# A minibinder on the surface of NarO

We start with a helical minibinder of 77 residues, lying against a helix and a neighbouring strand of NarO, a transcriptional regulator from Haloferax volcanii. Every structure and every effect on binding here is computed by a prediction model, and none is measured.

The target sequence: MNEGVHGEIHVADPSICRVSEASKETAVESVSRSVGATGDTAAVEFTAPSSAAIDDADEIFHHEQKTIYRVTHSFTEESRCACELIEGHGCPVRHLEADCGAVVLSFVAADLESFRDIVVNLKSAFDGVSLRRLTQSEPDSATGSLVFVDRDELTARQREVLETAHEMGYFEHPREANATEVAAALDINRSTFTEHLSAAQSKLLDTILDV

The starting binder: SRAYRYASILLDLVVRFAKPESEEEKRELAEAKRRIERLIDQGKYREALEELQEAARRFLPKSDIFNLMEFWKPIQQ

In silico complex, binder last:
């Protein structure tokens, strides 16, 4: 069973996040983060206006009026960033945005219990943590918007009558076809059409309306 | 049971992230929490989730989007 939970978390004060600090003074886009080979550093890249004054950051790429900046963070310090905390639970941070000193983080936890543990730890470590979105993985079975109808419960004739009536707009308001017109398309008389339709509708309603 | 665990976790999340704006709202949240806990203990999980959805709508930040009833199917099993 797929029990994955997708969450989006807003952190108003992520403390030691260099990207969030930059976002206090300038627009920050296209944040990307990766952990170094030894697991004790991370590299963070983001795009900002070339006019921005970003201290202690490498300018990696210039294009028109924007620059990609790269910052390296060491995990050996006492303080941990929110991304490090989430990734410490085995969940990659899938999306990171920074704006006006706050960050929005997204990740997928294996189940609701794992998700709760992560967000509880985030709330204990940082100020202004709020749960922005929580979405459960869809089940393996069909999750269609319509009520299930087993086509084998309808006779071939009942299915033909329903399909023809539907295609001709018999069930529309206002109708695109009346009973006489649909019956003619099926090469039967009107009373026979009405009888088949009623039987098919009764079977569908029995299936849809659970007692 | 899975139903008990899910309902309990969802209650914990809503209460932890709730932002009641007044002393009256704080009391109302506490009362809702107690009612939902009783429903969970009685095995009335559908009713518990319905009350929990109302509490979430009222006490969580309005910029947050939750549909707790999407967890209803796992709770039924």
């Amino acid at each position: 069973m797929n029990e994955g939970v997708h969450g989006e978390i807003h952190v108003a004060d992520p403390s030691i996040c260099r990207v969030s600090e930059a976002s206090k003074e300038t627009a920050v886009e296209s944040v990307s983060r990766s952990v170094g080979a030894t697991g004790d550093t991370a590299a963070v890249e983001f795009t900002a206006p070339s006019s921005a004054a970003i201290d202690d950051a490498d300018e990696i790429f210039h294009h028109e009026q924007k620059t990609i900046y790269r910052v390296t963070h060491s995990f050996t310090e006492e303080s941990r960033c929110a991304c490090e905390l989430i990734e410490g639970h085995g969940c990659p941070v899938r999306h990171l945005e920074a704006d006006c000193g706050a960050v929005v983080l997204s990740f997928v936890a294996a189940d609701l219990e794992s998700f709760r543990d992560i967000v509880v730890n985030l709330k204990s470590a940082f100020d202004g943590v709020s749960l922005r979105r929580l979405t459960q993985s869809e089940p393996d079975s069909a999750t269609g918007s319509l009520v299930f109808v087993d086509r084998d419960e309808l006779t071939a004739r009942q299915r033909e009558v329903l399909e023809t009536a539907h295609e001709m707009g018999y069930f529309e308001h206002p109708r695109e076809a009346n009973a006489t017109e649909v019956a003619a398309a099926l090469d039967i008389n009107r009373s026979t059409f009405t009888e088949h339709l009623s039987a098919a509708q009764s079977k569908l309603l029995d299936t849809i309306l659970d007692v | 049971s899975r139903a008990y665990r899910y309902a309990s976790i969802l209650l914990d999340l809503v209460v932890r992230f709730a932002k009641p704006e007044s002393e009256e709202e704080k009391r109302e949240l506490a009362e809702a929490k107690r009612r939902i806990e009783r429903l969970i203990d009685q095995g009335k999980y559908r009713e518990a989730l319905e009350e929990l959805q109302e509490a979430a709508r009222r006490f969580l930040p309005k910029s947050d989007i939750f549909n707790l009833m999407e967890f209803w199917k796992p709770i039924q099993q």

The binder's first helix sets Tyr6, Ile9 and Leu10 against target Leu112. Further along, binder Leu13 meets target Phe115 and Arg116, and binder Phe17 sits between the target's helix and strand. Salt bridges join binder Arg2, Arg5 and Asp12 to target Glu3, Glu113 and Arg116, respectively. A binder loop carrying Ile65 and Phe66 follows the strand into the binder's fourth helix, where Phe71 reaches target Leu112, Leu134 and Gln136.

Each trial alters the best design so far, which we call the working design.

## The two contacting helices

Trial 1 is D12Y+F17H, and this binder is predicted to fall far short of the starting design. Binder Asp12 had paired with target Arg116, while binder Phe17 lay against target Val119, Lys123, Val129, Ser130 and Leu131. Now the binder cannot be placed reliably. Losing the charge or putting a more polar ring in a largely hydrophobic site could each be responsible.

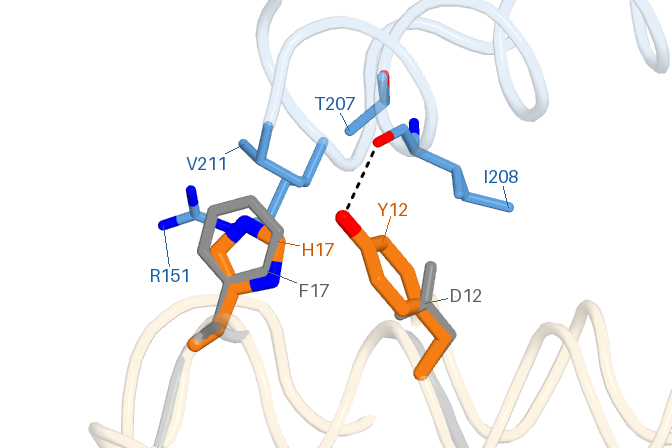
D12Y+F17H near target Arg151, Thr207, Ile208 and Val211, with the old binder laid onto the new pose, old side chains gray, new ones orange and target residues blue. Dashes in these pictures mark polar contacts in a single prediction; the text counts only contacts that most of the models share.

In trial 2, E70G+K73P+P74I, the predicted interaction benefits. Binder Gly70 gives up the glutamate's hydrogen bond to the backbone of target Gln136, and binder position 73 makes no lasting contact either way. Binder Ile74 keeps target Gln136 and adds Met1. The loop also engages the strand more fully, including a new backbone hydrogen bond from binder Ile65 to target Leu134. We cannot apportion the credit, and all three replacements enter the working design.

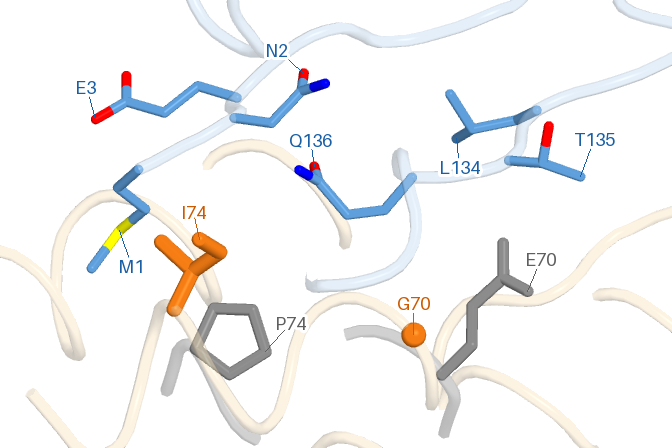
P74I and E70G beside target Met1 to Glu3 and Leu134 to Gln136.

With R16I+L68F, trial 3, the modelled complex forms about as readily. Binder Ile16 keeps the arginine's contact with target Lys123 but loses Val120, and binder Phe68 rests on target Leu134 as the leucine did. New contacts from binder Arg57 to target Glu172 and His173 bring no net gain, and the working design stays.

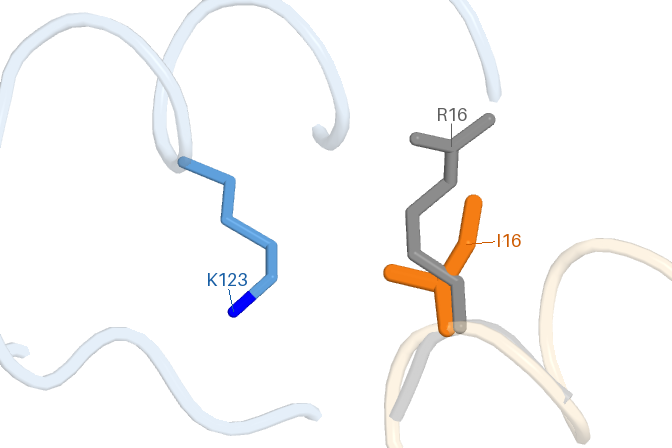
R16I beside target Lys123, with the old binder laid onto the new pose.

## The strand and the site between strand and helix

After R27K+I65D, trial 4, the binder is expected to hold on far more loosely than the working design. Binder Arg27 had no regular partner on the target, whereas binder Ile65 touched target Arg133 and bonded to the backbone of Leu134. No dependable pose remains. Suspicion falls on the aspartate, which tends to suit strand pairing poorly, but it is not tested alone.

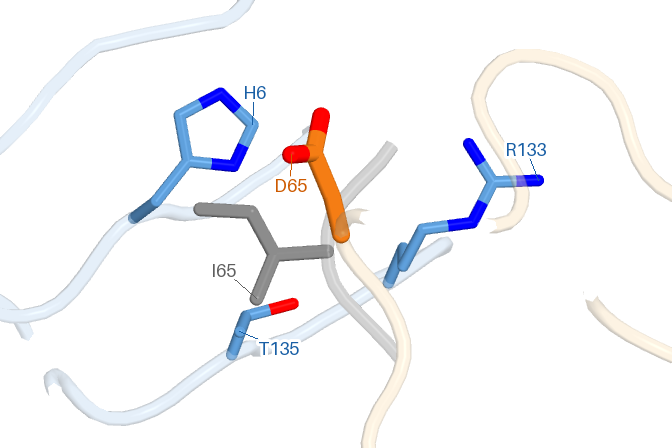
I65D near target His6, Arg133 and Thr135, with the old binder superimposed.

For trial 5, the model says F17W greatly weakens the interface. The binder's phenylalanine had bridged from target Val119 on the helix to Leu131 on the strand, and with tryptophan the whole placement becomes uncertain. The double ring may be too bulky for that space.

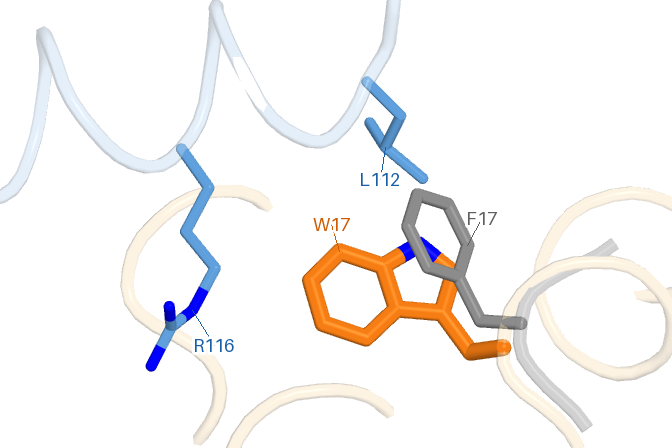
F17W with target Leu112 and Arg116, the old binder overlaid.

The binder carrying F17I, trial 6, is predicted to underperform the working design by a wide margin. Isoleucine is hydrophobic too, yet no trustworthy arrangement replaces the ring's contacts. A shorter, branched side chain probably cannot fill the space as a flat ring does.

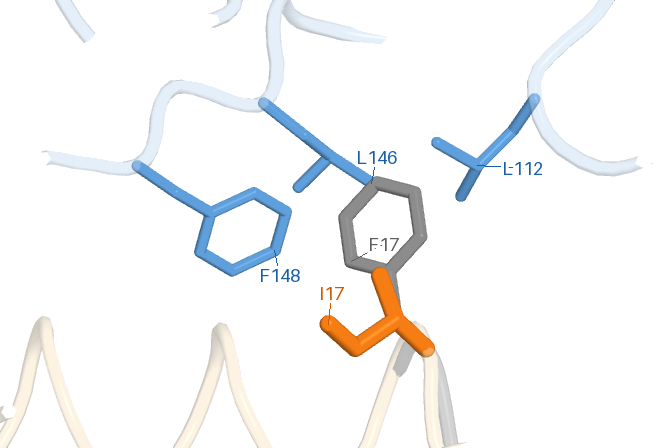
F17I with target Leu112, Leu146 and Phe148, the old binder overlaid.

In trial 7, the computed interaction between the target and the F17V variant suffers severely. Valine has still less reach toward target Val129 and Leu131, and again the pose is unresolved. With both larger and smaller side chains faring badly, we infer that this site selects for the shape of phenylalanine.

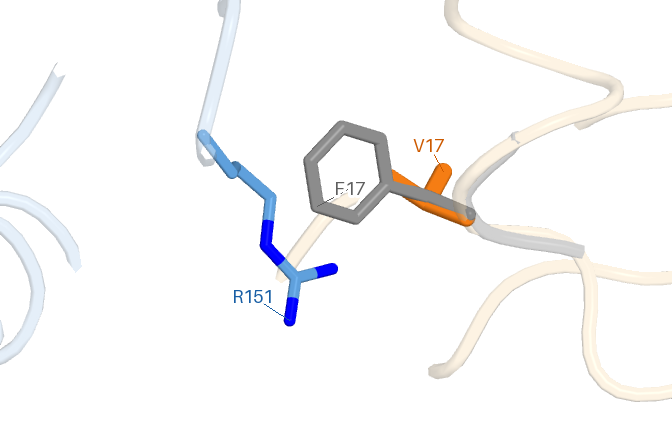
F17V with target Arg151, the old binder overlaid.

## The fourth helix and the rim

Upon N67D+M69G+G70Y, trial 8, the complex is predicted to form less readily. Binder Tyr70 gains packing against target Thr135 and Gln136, but binder positions 65 and 67 both lose their backbone hydrogen bonds to target Leu134. Binder position 69 stays out of contact, though glycine there could loosen the helix. The lost strand pairing plausibly outweighs the added packing.

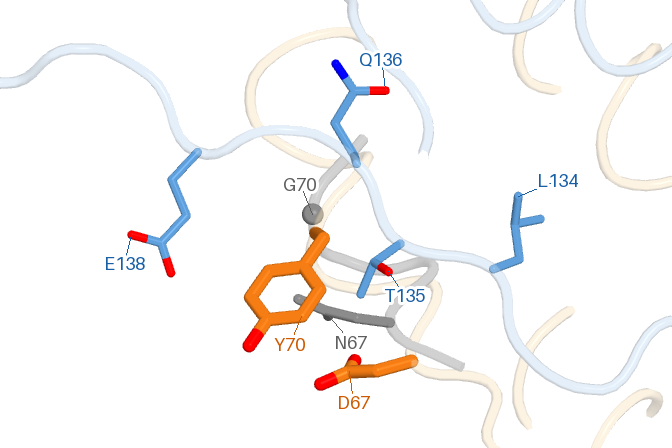
G70Y and N67D beside target Leu134, Thr135, Gln136 and Glu138.

After F71M, trial 9, the modelled grip is looser than the working design's. Binder Phe71 had touched target Val5, Leu112, Leu134 and Gln136. Methionine keeps Leu112 and Gln136, even adding a hydrogen bond from its backbone to the latter, but loses Val5 and Leu134. A flexible chain seems to cover this hydrophobic patch less well than a ring.

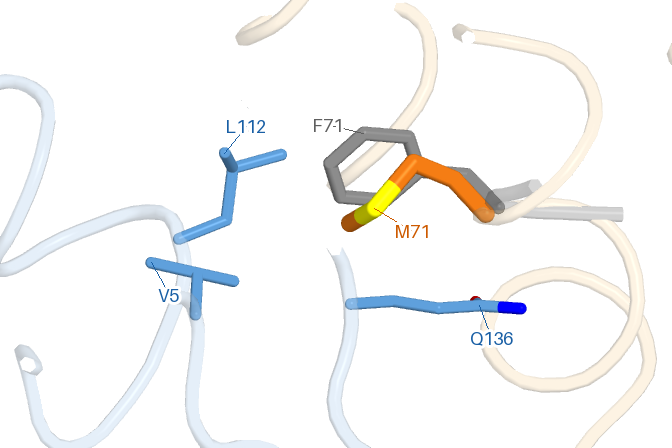
F71M among target Val5, Leu112 and Gln136, with the old binder superimposed.

In trial 10, the model says R16Y+S63E leaves the interface about as strong. Binder Tyr16 lies on target Val120 and Lys123 just as the arginine did, and binder Glu63 loses only the serine's glancing contact with target Arg132. These replacements appear tolerated, but neither is carried forward.

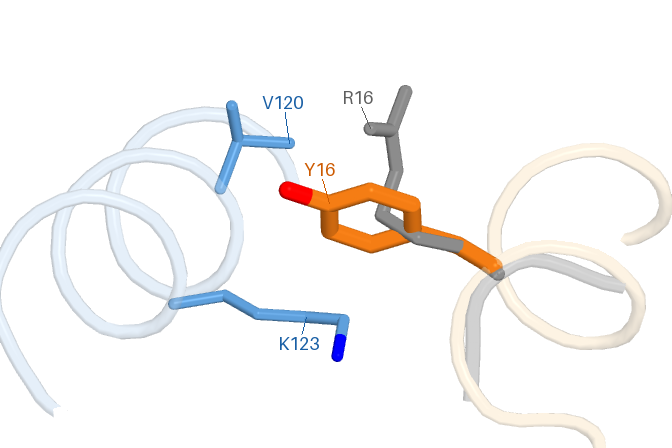
R16Y beside target Val120 and Lys123.

## The loop and its neighbours

Trial 11 is I65E, and this binder is predicted to outperform the working design. Where isoleucine simply leaned on target Arg133, glutamate forms a salt bridge with it. That pairing apparently outweighs the loss of backbone hydrogen bonds from binder positions 65 and 67 to target Leu134. Recall that aspartate, alongside R27K, brought the same charge and fared badly, so glutamate's extra reach may matter. Glu65 joins the working design.

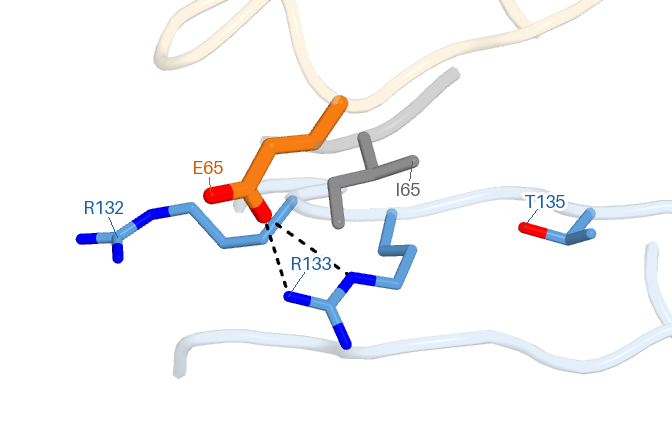
I65E beside target Arg132, Arg133 and Thr135.

With S63D+D64A, trial 12, the computed interaction benefits slightly. Neither position had a persistent contact; now both graze target Arg132, and the alanine also brushes Leu131. Binder Glu65 and Asn67 regain the backbone hydrogen bonds to target Leu134, although binder Phe66 loses target Arg132 and Arg133. The pair may help the loop settle along the strand, and we keep both.

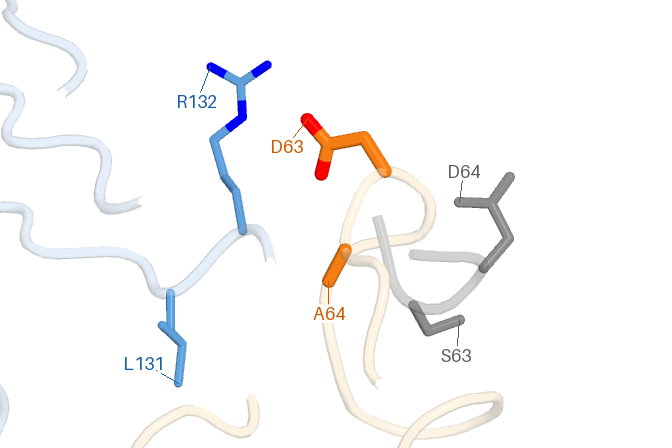
S63D+D64A beside target Leu131 and Arg132, the old binder overlaid.

Upon L13Y+F17I+F66V, trial 13, the complex is expected to form far less readily. Binder Leu13 had covered target Phe115 and Arg116, and binder Phe66 had covered target Leu131 and Leu134. The variant has no well-defined placement. Since F17I was very damaging alone, we learn little about the other two replacements.

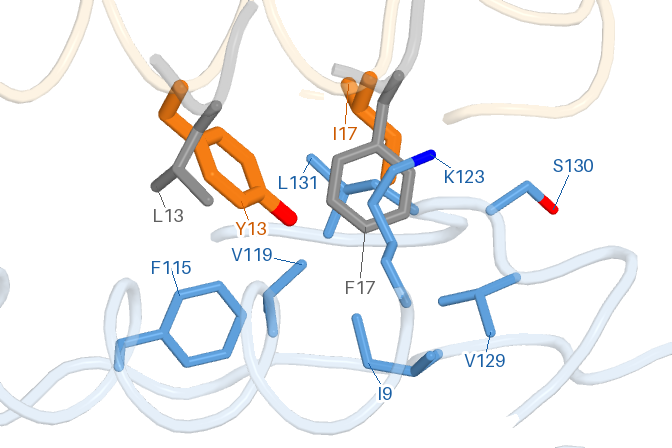
L13Y and F17I among target Phe115, Val119, Lys123, Val129 and Leu131.

After D63W, trial 14, the predicted hold is far looser than the working design's. Binder Asp63 only skimmed target Arg132, so direct contacts do not explain why the pose becomes unreliable. Perhaps the large ring disturbs the shape of the loop.

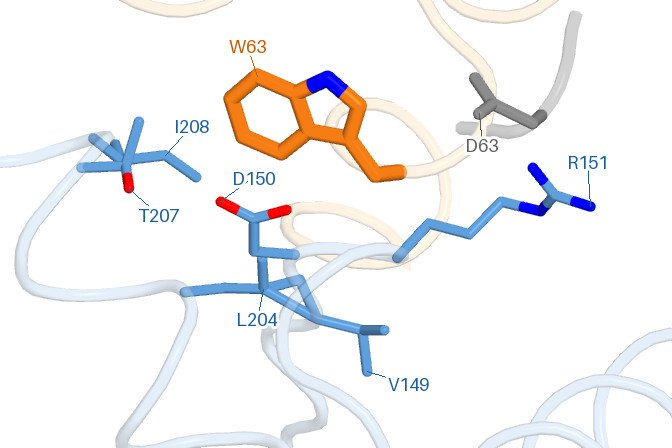
D63W near target Val149 to Arg151, Leu204, Thr207 and Ile208, the old binder overlaid.

For trial 15, the model says G70P weakens the interface. Proline touches target Gln136 more fully than glycine did, but target Leu134 loses both its backbone bond to binder Asn67 and its packing with binder Phe71. A hydrogen bond from binder Lys19 to target Ser130 also goes. Proline's rigid backbone may pull its neighbours out of position.

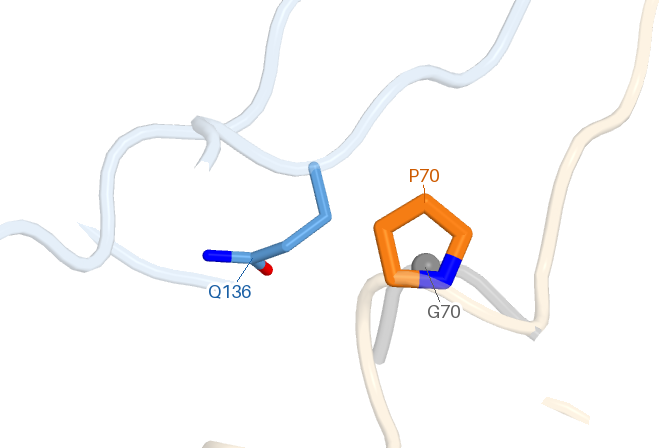
G70P beside target Gln136.

## The first helix and the strand-facing side

The binder carrying R2E+A64D+E65F, trial 16, is predicted to bind far less well than the working design. Binder Arg2 had paired with target Glu3, and binder Glu65 with target Arg133, while binder Ala64 made only faint contact. No convincing pose survives. The replacements remove both salt bridges and would set like charges together at target Glu3, though we cannot separate their effects.

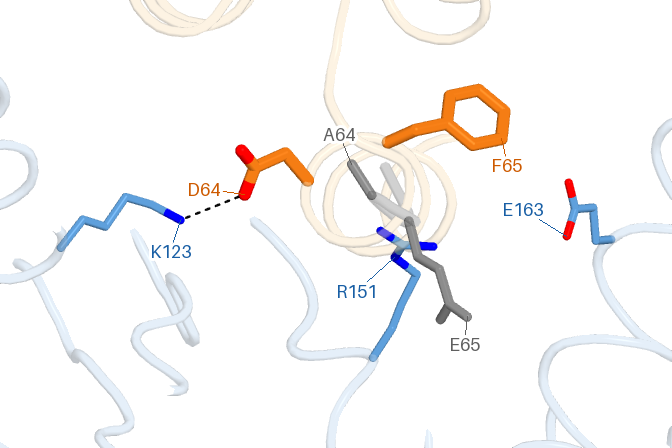
E65F and A64D with target Lys123, Arg151 and Glu163, the old binder overlaid.

In trial 17, R5K+R16E+L68V, the predicted interaction probably suffers. Binder Lys5 preserves the salt bridge to target Glu113, and binder Glu16 gains one to target Lys123 while leaving Val120. Binder Val68 loses a light touch on target Leu134. Elsewhere, binder Leu13 and Lys19 lose target Arg116 and Ser130, respectively. These losses may outweigh the new charge pair, and the working design is unchanged.

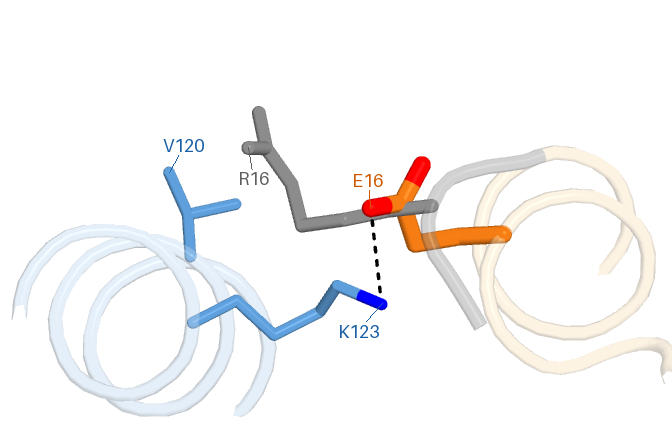
R16E beside target Val120 and Lys123.

Upon I9N+F66W, trial 18, the modelled complex forms far less readily. Binder Ile9 had rested on target Leu112, Glu113 and Arg116, and binder Phe66 on target Leu131 and Leu134. Now the binder's position is uncertain. Asparagine brings a polar amide to a hydrophobic contact, and tryptophan may crowd the strand; either could account for the result.

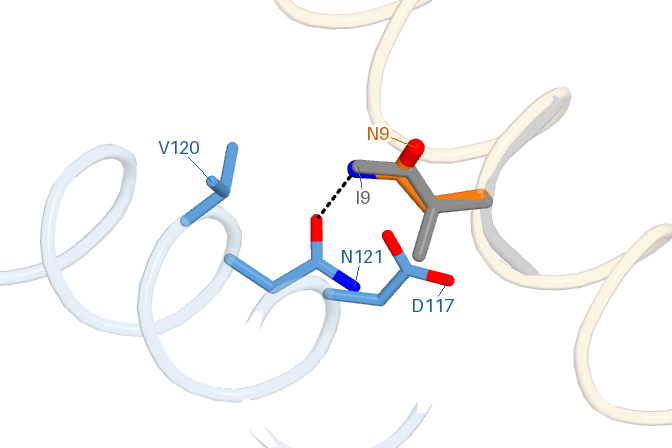
I9N near target Asp117, Val120 and Asn121, with the old binder superimposed.

## The whole interface

The best design overall comes from trial 12 and carries S63D+D64A+I65E+E70G+K73P+P74I. It is predicted to bind far better than the start, with a confidently modelled interface.

Its sequence: SRAYRYASILLDLVVRFAKPESEEEKRELAEAKRRIERLIDQGKYREALEELQEAARRFLPKDAEFNLMGFWPIIQQ

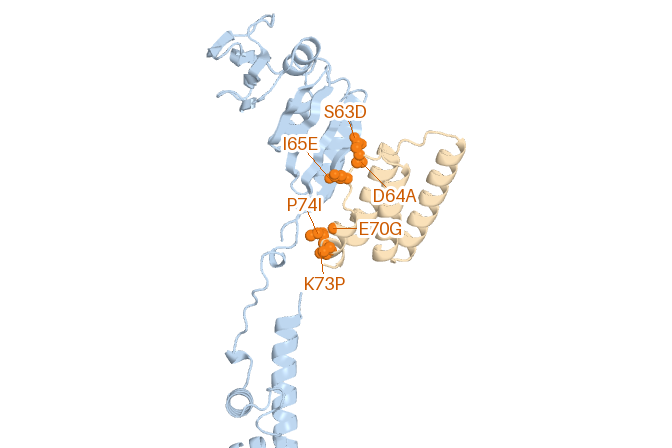
The whole final complex, with the target pale blue, the binder pale orange and the side chains that differ from the start as orange spheres.

So what does NarO want from a binder? The predictions favor a closely fitted hydrophobic centre. Binder position 17 calls for phenylalanine between the target's helix and strand, and at binder position 71 phenylalanine spans target Val5, Leu112 and Leu134 better than methionine. Binder Tyr6, Ile9, Leu10, Leu13 and Phe66 complete that surface, although none is tested alone.

Along the strand, the predictions favor glutamate at binder position 65, facing target Arg133, and a loop whose backbone can pair with target Arg132 and Leu134. The best design also keeps binder Arg2 and Arg5 opposite target Glu3 and Glu113. Binder Asp63 and Ala64 are supported only as a pair, and Gly70, Pro73 and Ile74 only as a group. Binder position 16 appears more permissive.

The predictions advise against tryptophan or smaller branched side chains at binder position 17, tryptophan at 63 and proline at 70. Less certainly, they argue against aspartate at 65 and against polar replacements in the hydrophobic centre.